User: The target is a helix-turn-helix protein from Algoriphagus antarcticus.

Target sequence: MVDLKLITEEDMRLISSRIETLEKKLAELIQEKLSASVDKDFISVKEFIDLIGVSRSTFENMKKEAEPDRFRVDFRKRGRKVFVPYTEVDRFFNQN

Starting nanobody, numbered sequentially: QVQLQESGGGLVQAGGSLRLSCAASGSILDFPRFGWYRQAPGKQRELVAVIGREFTHYADSVKGRFTISRDNAKNTVYLQMDSLRPEDTAVYYCNAYRPDSPGENYWGQGTQVTVSS

Predicted structure:
């Protein structure tokens, strides 16, 4: 005997969960692409550390700086990549 | 050790041009990051431009008018200043600064730029 099986509530939850996952992944990809296209006021970490003369290790510490009277670099993440506002260069040099 | 000496300042009419030079003693190749700053009377010193190994940066007030460059063969950093305005009047300082090496902050004596209207 072959059962003709209706879509269960569990099947609907799995489908809904997959749709939510795909929607989240699509939103992340769209945001990443939009952020790249509007970021001409941002520079890469490579450019930032070249301009201010620090190592990558020092830059990583500057992201985590907790003391309120020390320079803490502002940054944005897009996926695995980090970007720095162009004006951070001005802020760094003018506070010194 | 780096010692810096600026030259090329002077009096110029608004709309005119000057080229500042910063001659470095010691090897500019070992310390490739330099900046130009300026300080007008009664104001805080402000960044004008920075040159690293690959990149340059300008303050908004001078973008499109000033160009920083360097000539490693002559061990010299330049600031080309075009379309000068009275508000550009200041003493201009060349600077080499390395935050990773605490206390390595070298300044020239400054050169006066005066822009008359």
């Amino acid at each position: 005997m072959v059962d003709l099986k209706l879509i269960t509530e569990e099947d609907m939850r799995l489908i809904s969960s997959r749709i939510e996952t795909l929607e989240k992944k699509l939103a992340e990809l769209i945001q990443e692409k939009l952020s790249a296209s509007v970021d001409k006021d941002f520079i890469s970490v490579k450019e930032f550390i070249d301009l201010i003369g620090v190592s990558r290790s020092t830059f990583e510490n500057m992201k985590k700086e907790a003391e309120p009277d020390r320079f803490r670099v502002d940054f944005r993440k897009r996926g695995r990549k980090v970007f720095v506002p162009y004006t951070e260069v001005d802020r760094f040099f003018n506070q010194n | 050790q780096v010692q810096l000496q600026e030259s090329g300042g002077g009096l110029v009419q608004a709309g005119g041009s000057l080229r500042l030079s910063c001659a470095a003693s010691g090897s500019i190749l070992d310390f490739p990051r330099f900046g130009w700053y300026r300080q007008a009377p009664g104001k805080q010193r402000e960044l004008v431009a920075v040159i690293g190994r690959e990149f340059t940066h300008y303050a908004d007030s001078v973008k499109g008018r000033f160009t920083i460059s360097r000539d490693n063969a002559k061990n010299t950093v330049y600031l080309q200043m075009d379309s000068l305005r009275p508000e550009d009047t200041a003493v201009y300082y060349c600077n080499a600064y390395r935050p990773d090496s605490p206390g390595e902050n070298y300044w020239g004596q400054g050169t006066q730029v005066t822009v008359s209207s």

Expert: All structures and binding effects here are computed, not measured.

User: Are leucine in place of Phe55 and phenylalanine in place of His57, both in CDR2, likely to make the binder stickier?

Expert: No, it is predicted to be far less sticky. Phe55 rests against the target's Lys46, Glu47, Asp50 and Leu51, while His57 touches target Leu51 and Val89 and hydrogen-bonds to Tyr86 and Asp90. The mutant cannot be placed reliably. Phenylalanine cannot make histidine's hydrogen bonds, though either mutation could be responsible. The starting design remains the reference.

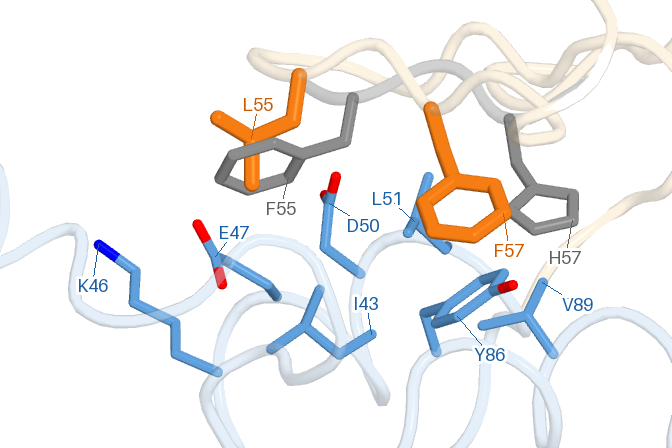
Leucine in place of Phe55 and phenylalanine in place of His57, with old side chains gray, new ones orange and target residues, including Leu51 and Tyr86, blue. In every panel, a dashed line is a polar contact in that particular model; some don't hold up in repeat predictions, and the text doesn't count them.

User: True or false: serine in place of Gly52 in CDR2, with phenylalanine in place of Tyr97 in CDR3, would cost some predicted binding.

Expert: False; it gains binding in the model, and both mutations enter the reference. Gly52 only grazes target Asp50 and Leu51, whereas serine sits against both and hydrogen-bonds to Asp50. Without its hydroxyl, the ring at 97 moves from target Phe92 to Phe93. Either mutation may explain the gain, which comes although the binder's Arg53 and Phe55 lose backbone hydrogen bonds to Asp50 and its Glu54 approaches that like charge.

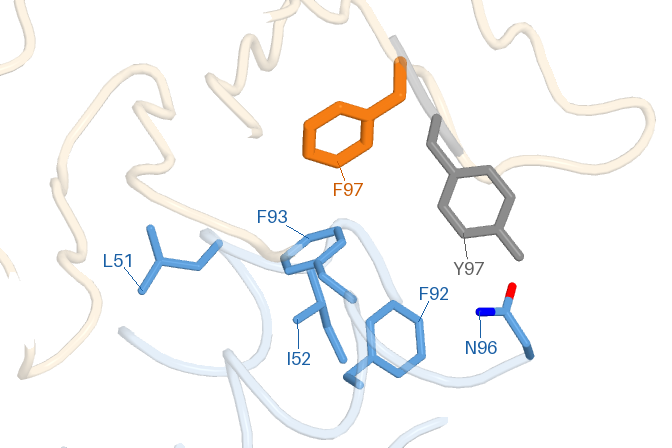
Phenylalanine in place of Tyr97, with target Phe92 and Phe93.

User: How would binding shift with serine in place of Arg33, in CDR1, and proline in place of Ser52?

Expert: It is predicted to weaken, so the reference stands. Arg33 hydrogen-bonds to the backbone of target Asp50, and Ser52 bonds to the same residue. Both links vanish: the short Ser33 finds no lasting partner, and Pro52 meets target Phe93 as the binder shifts. Binder Glu54 also loses its salt bridge to target Lys46. New hydrogen bonds from framework Tyr37 to target Phe93 and Asn96 apparently do not compensate.

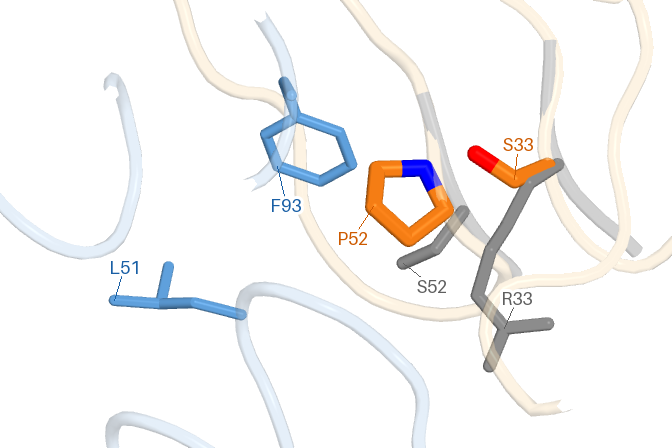
Serine in place of Arg33 and proline in place of Ser52, with target Leu51 and Phe93 and the old binder overlaid on the new pose.

User: Are glutamate in place of His57 and asparagine in place of Pro99, in CDR3, likely to make it stickier?

Expert: No, the prediction is far less sticky, with no dependable pose, and neither is kept. Pro99 touches target Gly53, and His57 hydrogen-bonds to target Asp90. Glutamate would put a negative charge beside that aspartate, a plausible problem that cannot be separated from the effect of asparagine.

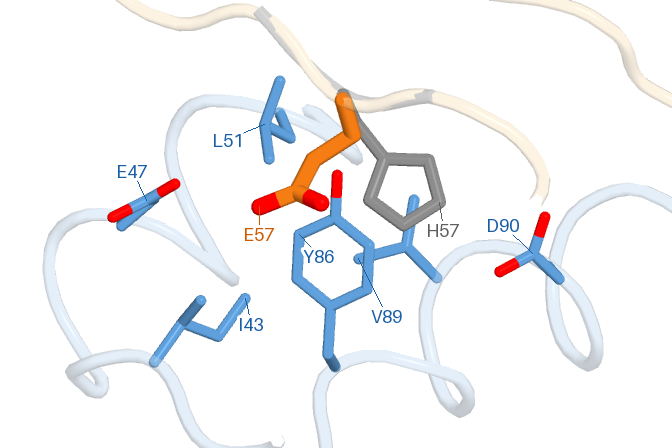
Glutamate in place of His57, overlaid on the earlier pose, with target Tyr86, Val89 and Asp90.

User: True or false: phenylalanine in place of Pro99 would cost some predicted binding.

Expert: False; computed binding improves, and Phe99 joins the reference. Proline touches only Gly53 in a target loop, while phenylalanine also reaches the neighboring Val54. The larger ring probably covers more nonpolar surface, though binder Leu47 loses contact with target Asp90.

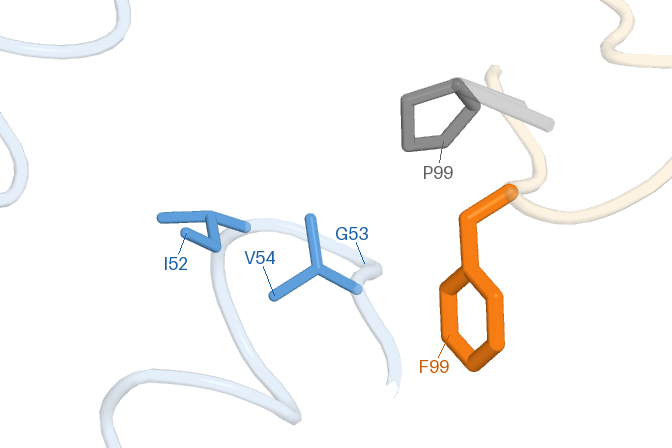
Phenylalanine in place of Pro99, with target Ile52, Gly53 and Val54.

User: How would binding shift if the binder took on leucine in place of Ser52?

Expert: It is expected to weaken sharply, so serine stays. No convincing pose emerges. Leucine cannot reproduce serine's hydrogen bond to target Asp50, and its bulk may crowd the site.

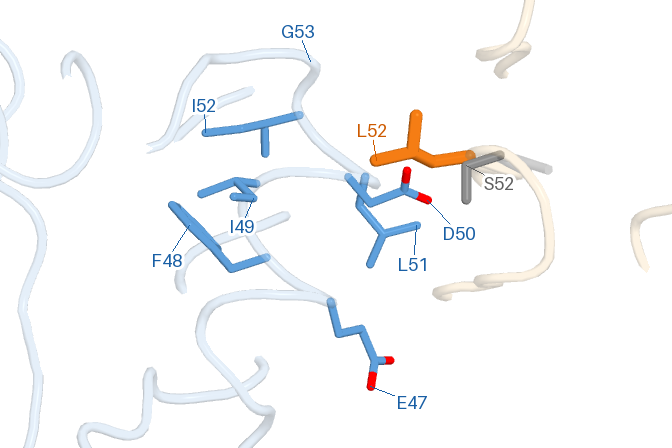
Leucine in place of Ser52, overlaid on the earlier pose, with target Asp50 and Leu51.

User: Is asparagine in place of Ser52 likely to make the binder stickier?

Expert: No, it is modelled as far less sticky, again without a reliable pose, and is dropped. Asparagine could in principle hydrogen-bond to target Asp50 as serine does, so polarity seems insufficient. Since glycine is tolerated here, size is the likelier constraint.

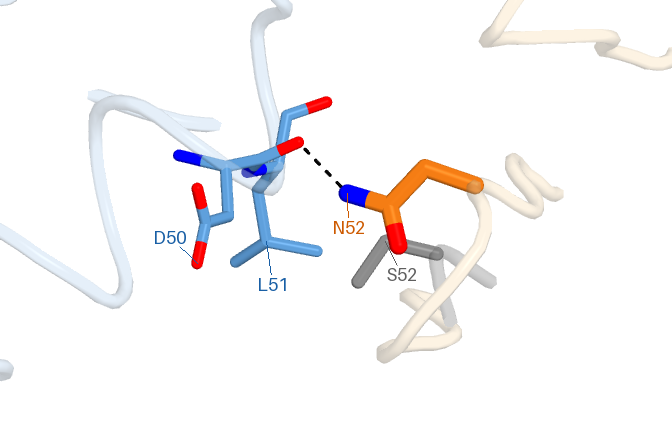
Asparagine in place of Ser52, with target Asp50 and Leu51.

User: True or false: lysine in place of Arg33 would cost some predicted binding.

Expert: True, much of the predicted binding is lost, and arginine stays. Arg33 touches target Gly53 and hydrogen-bonds to the backbone of Asp50. Lysine lies along the target from Asp50 to Gly53 but lacks that bond, although binder Asp100 gains a backbone bond to Gly53. Arginine's reach and hydrogen-bonding geometry seem to matter beyond its charge.

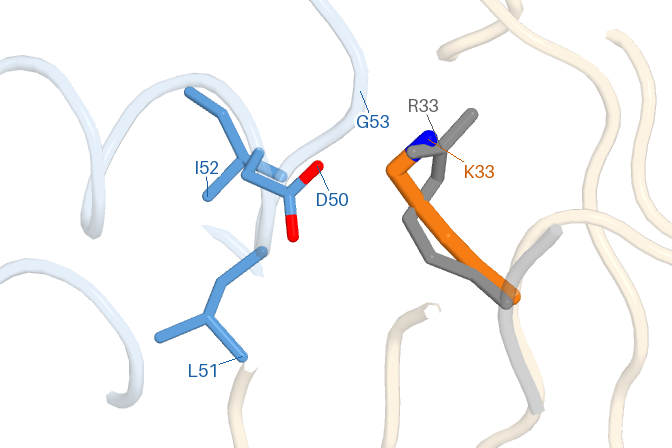
Lysine in place of Arg33, with target Asp50, Leu51, Ile52 and Gly53.

User: How would binding shift with leucine in place of Phe55 and isoleucine in place of Phe99?

Expert: It would weaken greatly, by the prediction, leaving the reference unchanged. Leu55 keeps the ring's contacts with target Glu47, Asp50 and Leu51, but binder Glu54 loses its salt bridge. Residue 99 leaves target Gly53 and Val54 for Ile52, Phe92 and Phe93. Losing either aromatic ring could be the cause.

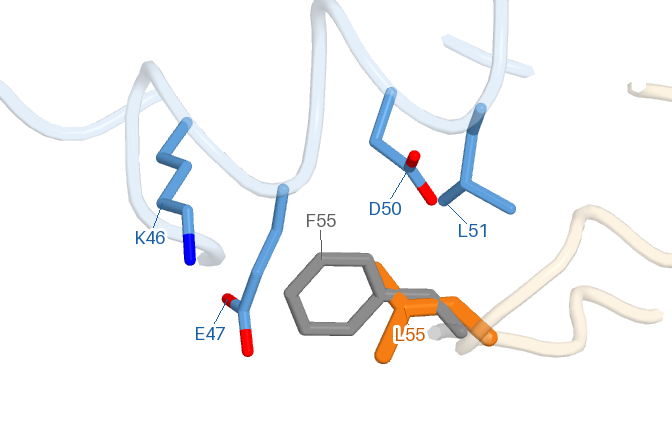
Leucine in place of Phe55, with target Lys46, Glu47, Asp50 and Leu51.

User: Are isoleucine in place of Phe55 and leucine in place of Phe99 likely to make it stickier?

Expert: No, it is expected to be much less sticky, so both phenylalanines stay. Ile55 meets the same target residues as Phe55, while Leu99 keeps target Val54 and trades Gly53 for Ile52 and Phe92. These contacts hardly explain so large a loss; flat rings may simply fit better than branched chains.

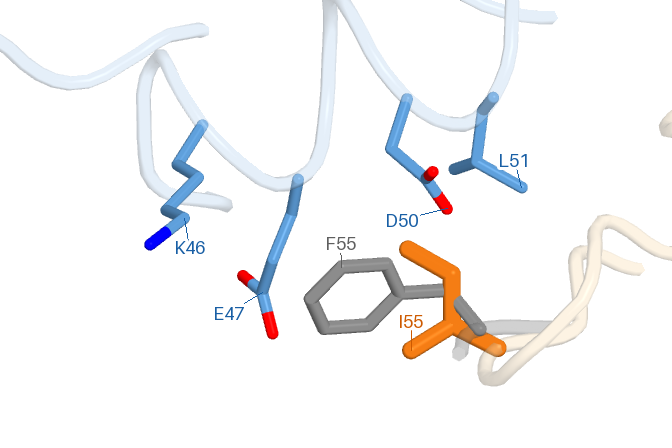
Isoleucine in place of Phe55, with target Lys46, Glu47, Asp50 and Leu51.

User: True or false: glutamine in place of both Arg33 and Ser52 would cost some predicted binding.

Expert: True, the computed loss is large, and the mutant is set aside. Both positions give up their hydrogen bonds to target Asp50. The binder docks differently, with Gln33 against target Phe93 and Gln52 against target Ile52 and Gly53, suggesting that the original pair helps orient it.

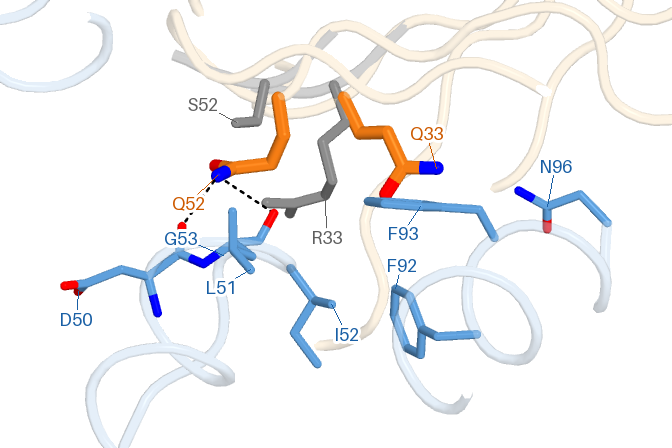
Glutamine in place of Arg33 and Ser52, with target Asp50, Ile52, Gly53 and Phe93 and the old binder overlaid on the new pose.

User: How would binding shift with only leucine in place of Phe55?

Expert: It is predicted to weaken, so Phe55 stays. Leucine still touches target Glu47, Asp50 and Leu51, but the salt bridge from binder Glu54 to target Lys46 disappears, hinting that the ring helps position its neighbor. The loss is milder than when Leu55 comes with Phe57 or Ile99, so those mutations probably do harm of their own.

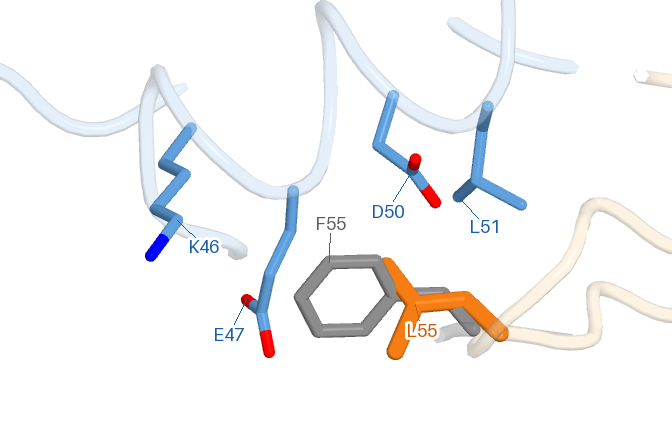
Leucine in place of Phe55, with target Lys46, Glu47, Asp50 and Leu51.

User: Are asparagine in place of Ser52 and leucine in place of Phe99 likely to make it stickier?

Expert: No, it is computed to be far less sticky, and neither is kept. Ser52 bonds to target Asp50 and Phe99 covers target Gly53 and Val54, but their replacements cannot be located with confidence. Asn52 alone already causes a large predicted loss, so this says little about Leu99.

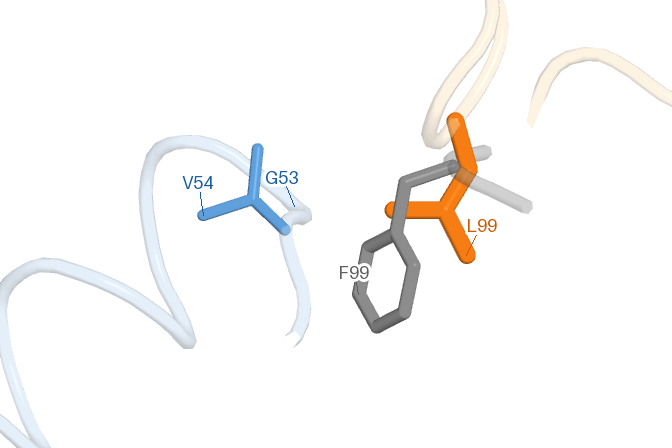
Leucine in place of Phe99, with target Gly53 and Val54.

User: True or false: leucine in place of Ser52 and valine in place of His57 would cost some predicted binding.

Expert: True, modelled binding falls steeply, with no trustworthy pose, and the reference holds. Nonpolar side chains cannot replace serine's hydrogen bond to target Asp50 or histidine's to target Tyr86 and Asp90. Leu52 is damaging alone, leaving valine's share unknown.

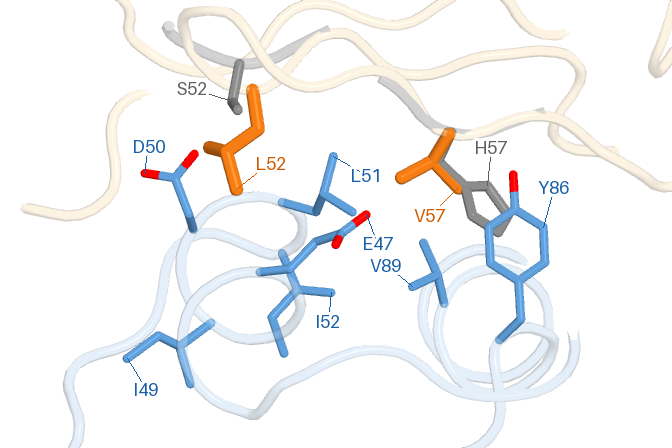
Leucine in place of Ser52 and valine in place of His57, overlaid on the earlier pose, with target Asp50, Leu51 and Tyr86.

User: How would binding shift with histidine in place of Ala59, in CDR2?

Expert: It is predicted to stay about the same, and the reference keeps alanine. Either side chain only brushes target Asp90, so this position probably contributes little.

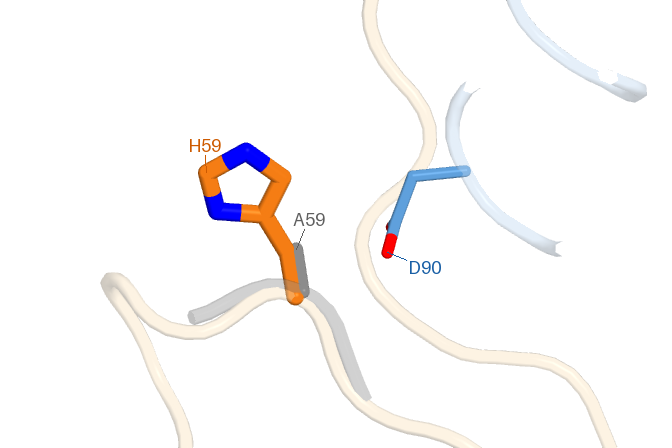
Histidine in place of Ala59, with target Asp90.

User: Is proline in place of Tyr58, in CDR2, likely to make the binder stickier?

Expert: Yes, it is predicted to be stickier and becomes the reference. Residue 58 hydrogen-bonds to target Tyr86 through its backbone, and proline preserves that bond. Nearby, framework Asp60 now settles against target Tyr86 and Thr87 and makes a backbone hydrogen bond to Asp90. Binder His57 loses its close packing with Asp90 but still bonds to it. Proline restricts the backbone and may hold this stretch in a favorable shape.

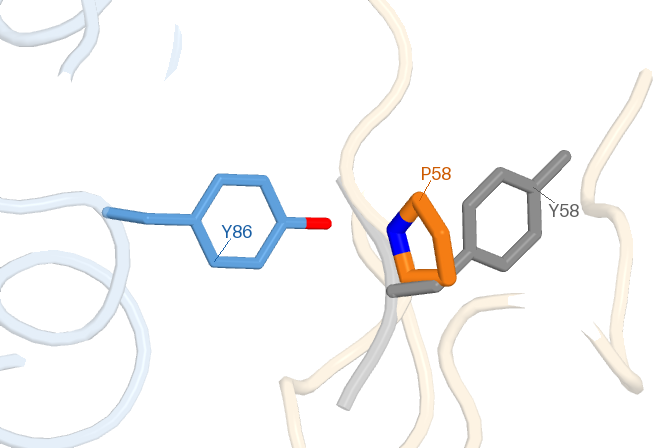
Proline in place of Tyr58, with target Tyr86.

User: Which design comes out best overall?

Expert: The one with serine in place of Gly52, proline in place of Tyr58, and phenylalanine in place of both Tyr97 and Pro99. It is predicted to bind far better than the starting design, with a confidently modelled interface.

Final sequence: QVQLQESGGGLVQAGGSLRLSCAASGSILDFPRFGWYRQAPGKQRELVAVISREFTHPADSVKGRFTISRDNAKNTVYLQMDSLRPEDTAVYYCNAFRFDSPGENYWGQGTQVTVSS

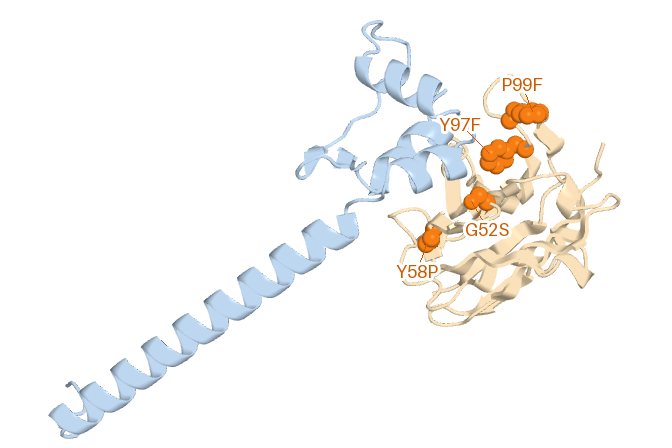
The final complex, with the target pale blue, the binder pale orange and the side chains that differ from the start as orange spheres.

User: What does this target want from a binder?

Expert: The predictions favor well-placed hydrogen bonds around target Asp50, from arginine at binder position 33 and a small serine at 52. Alongside, they favor an aromatic Phe55 against that helix, Glu54 paired with target Lys46, and His57 spanning target Leu51, Tyr86, Val89 and Asp90. Proline at 58 appears to help binder Asp60 join in.

Target Phe93 suits the hydrophobic cluster of binder Tyr37, Leu47, Val50 and Phe97. Phenylalanine is also favored at 99, although it is not among the final model's main contacts, so its role is uncertain.

The predictions argue against larger residues at 52, lysine at 33 and branched aliphatic chains at 55. Replacing His57 or putting branched chains at 99 also looks unfavorable, though that evidence comes only from paired mutations.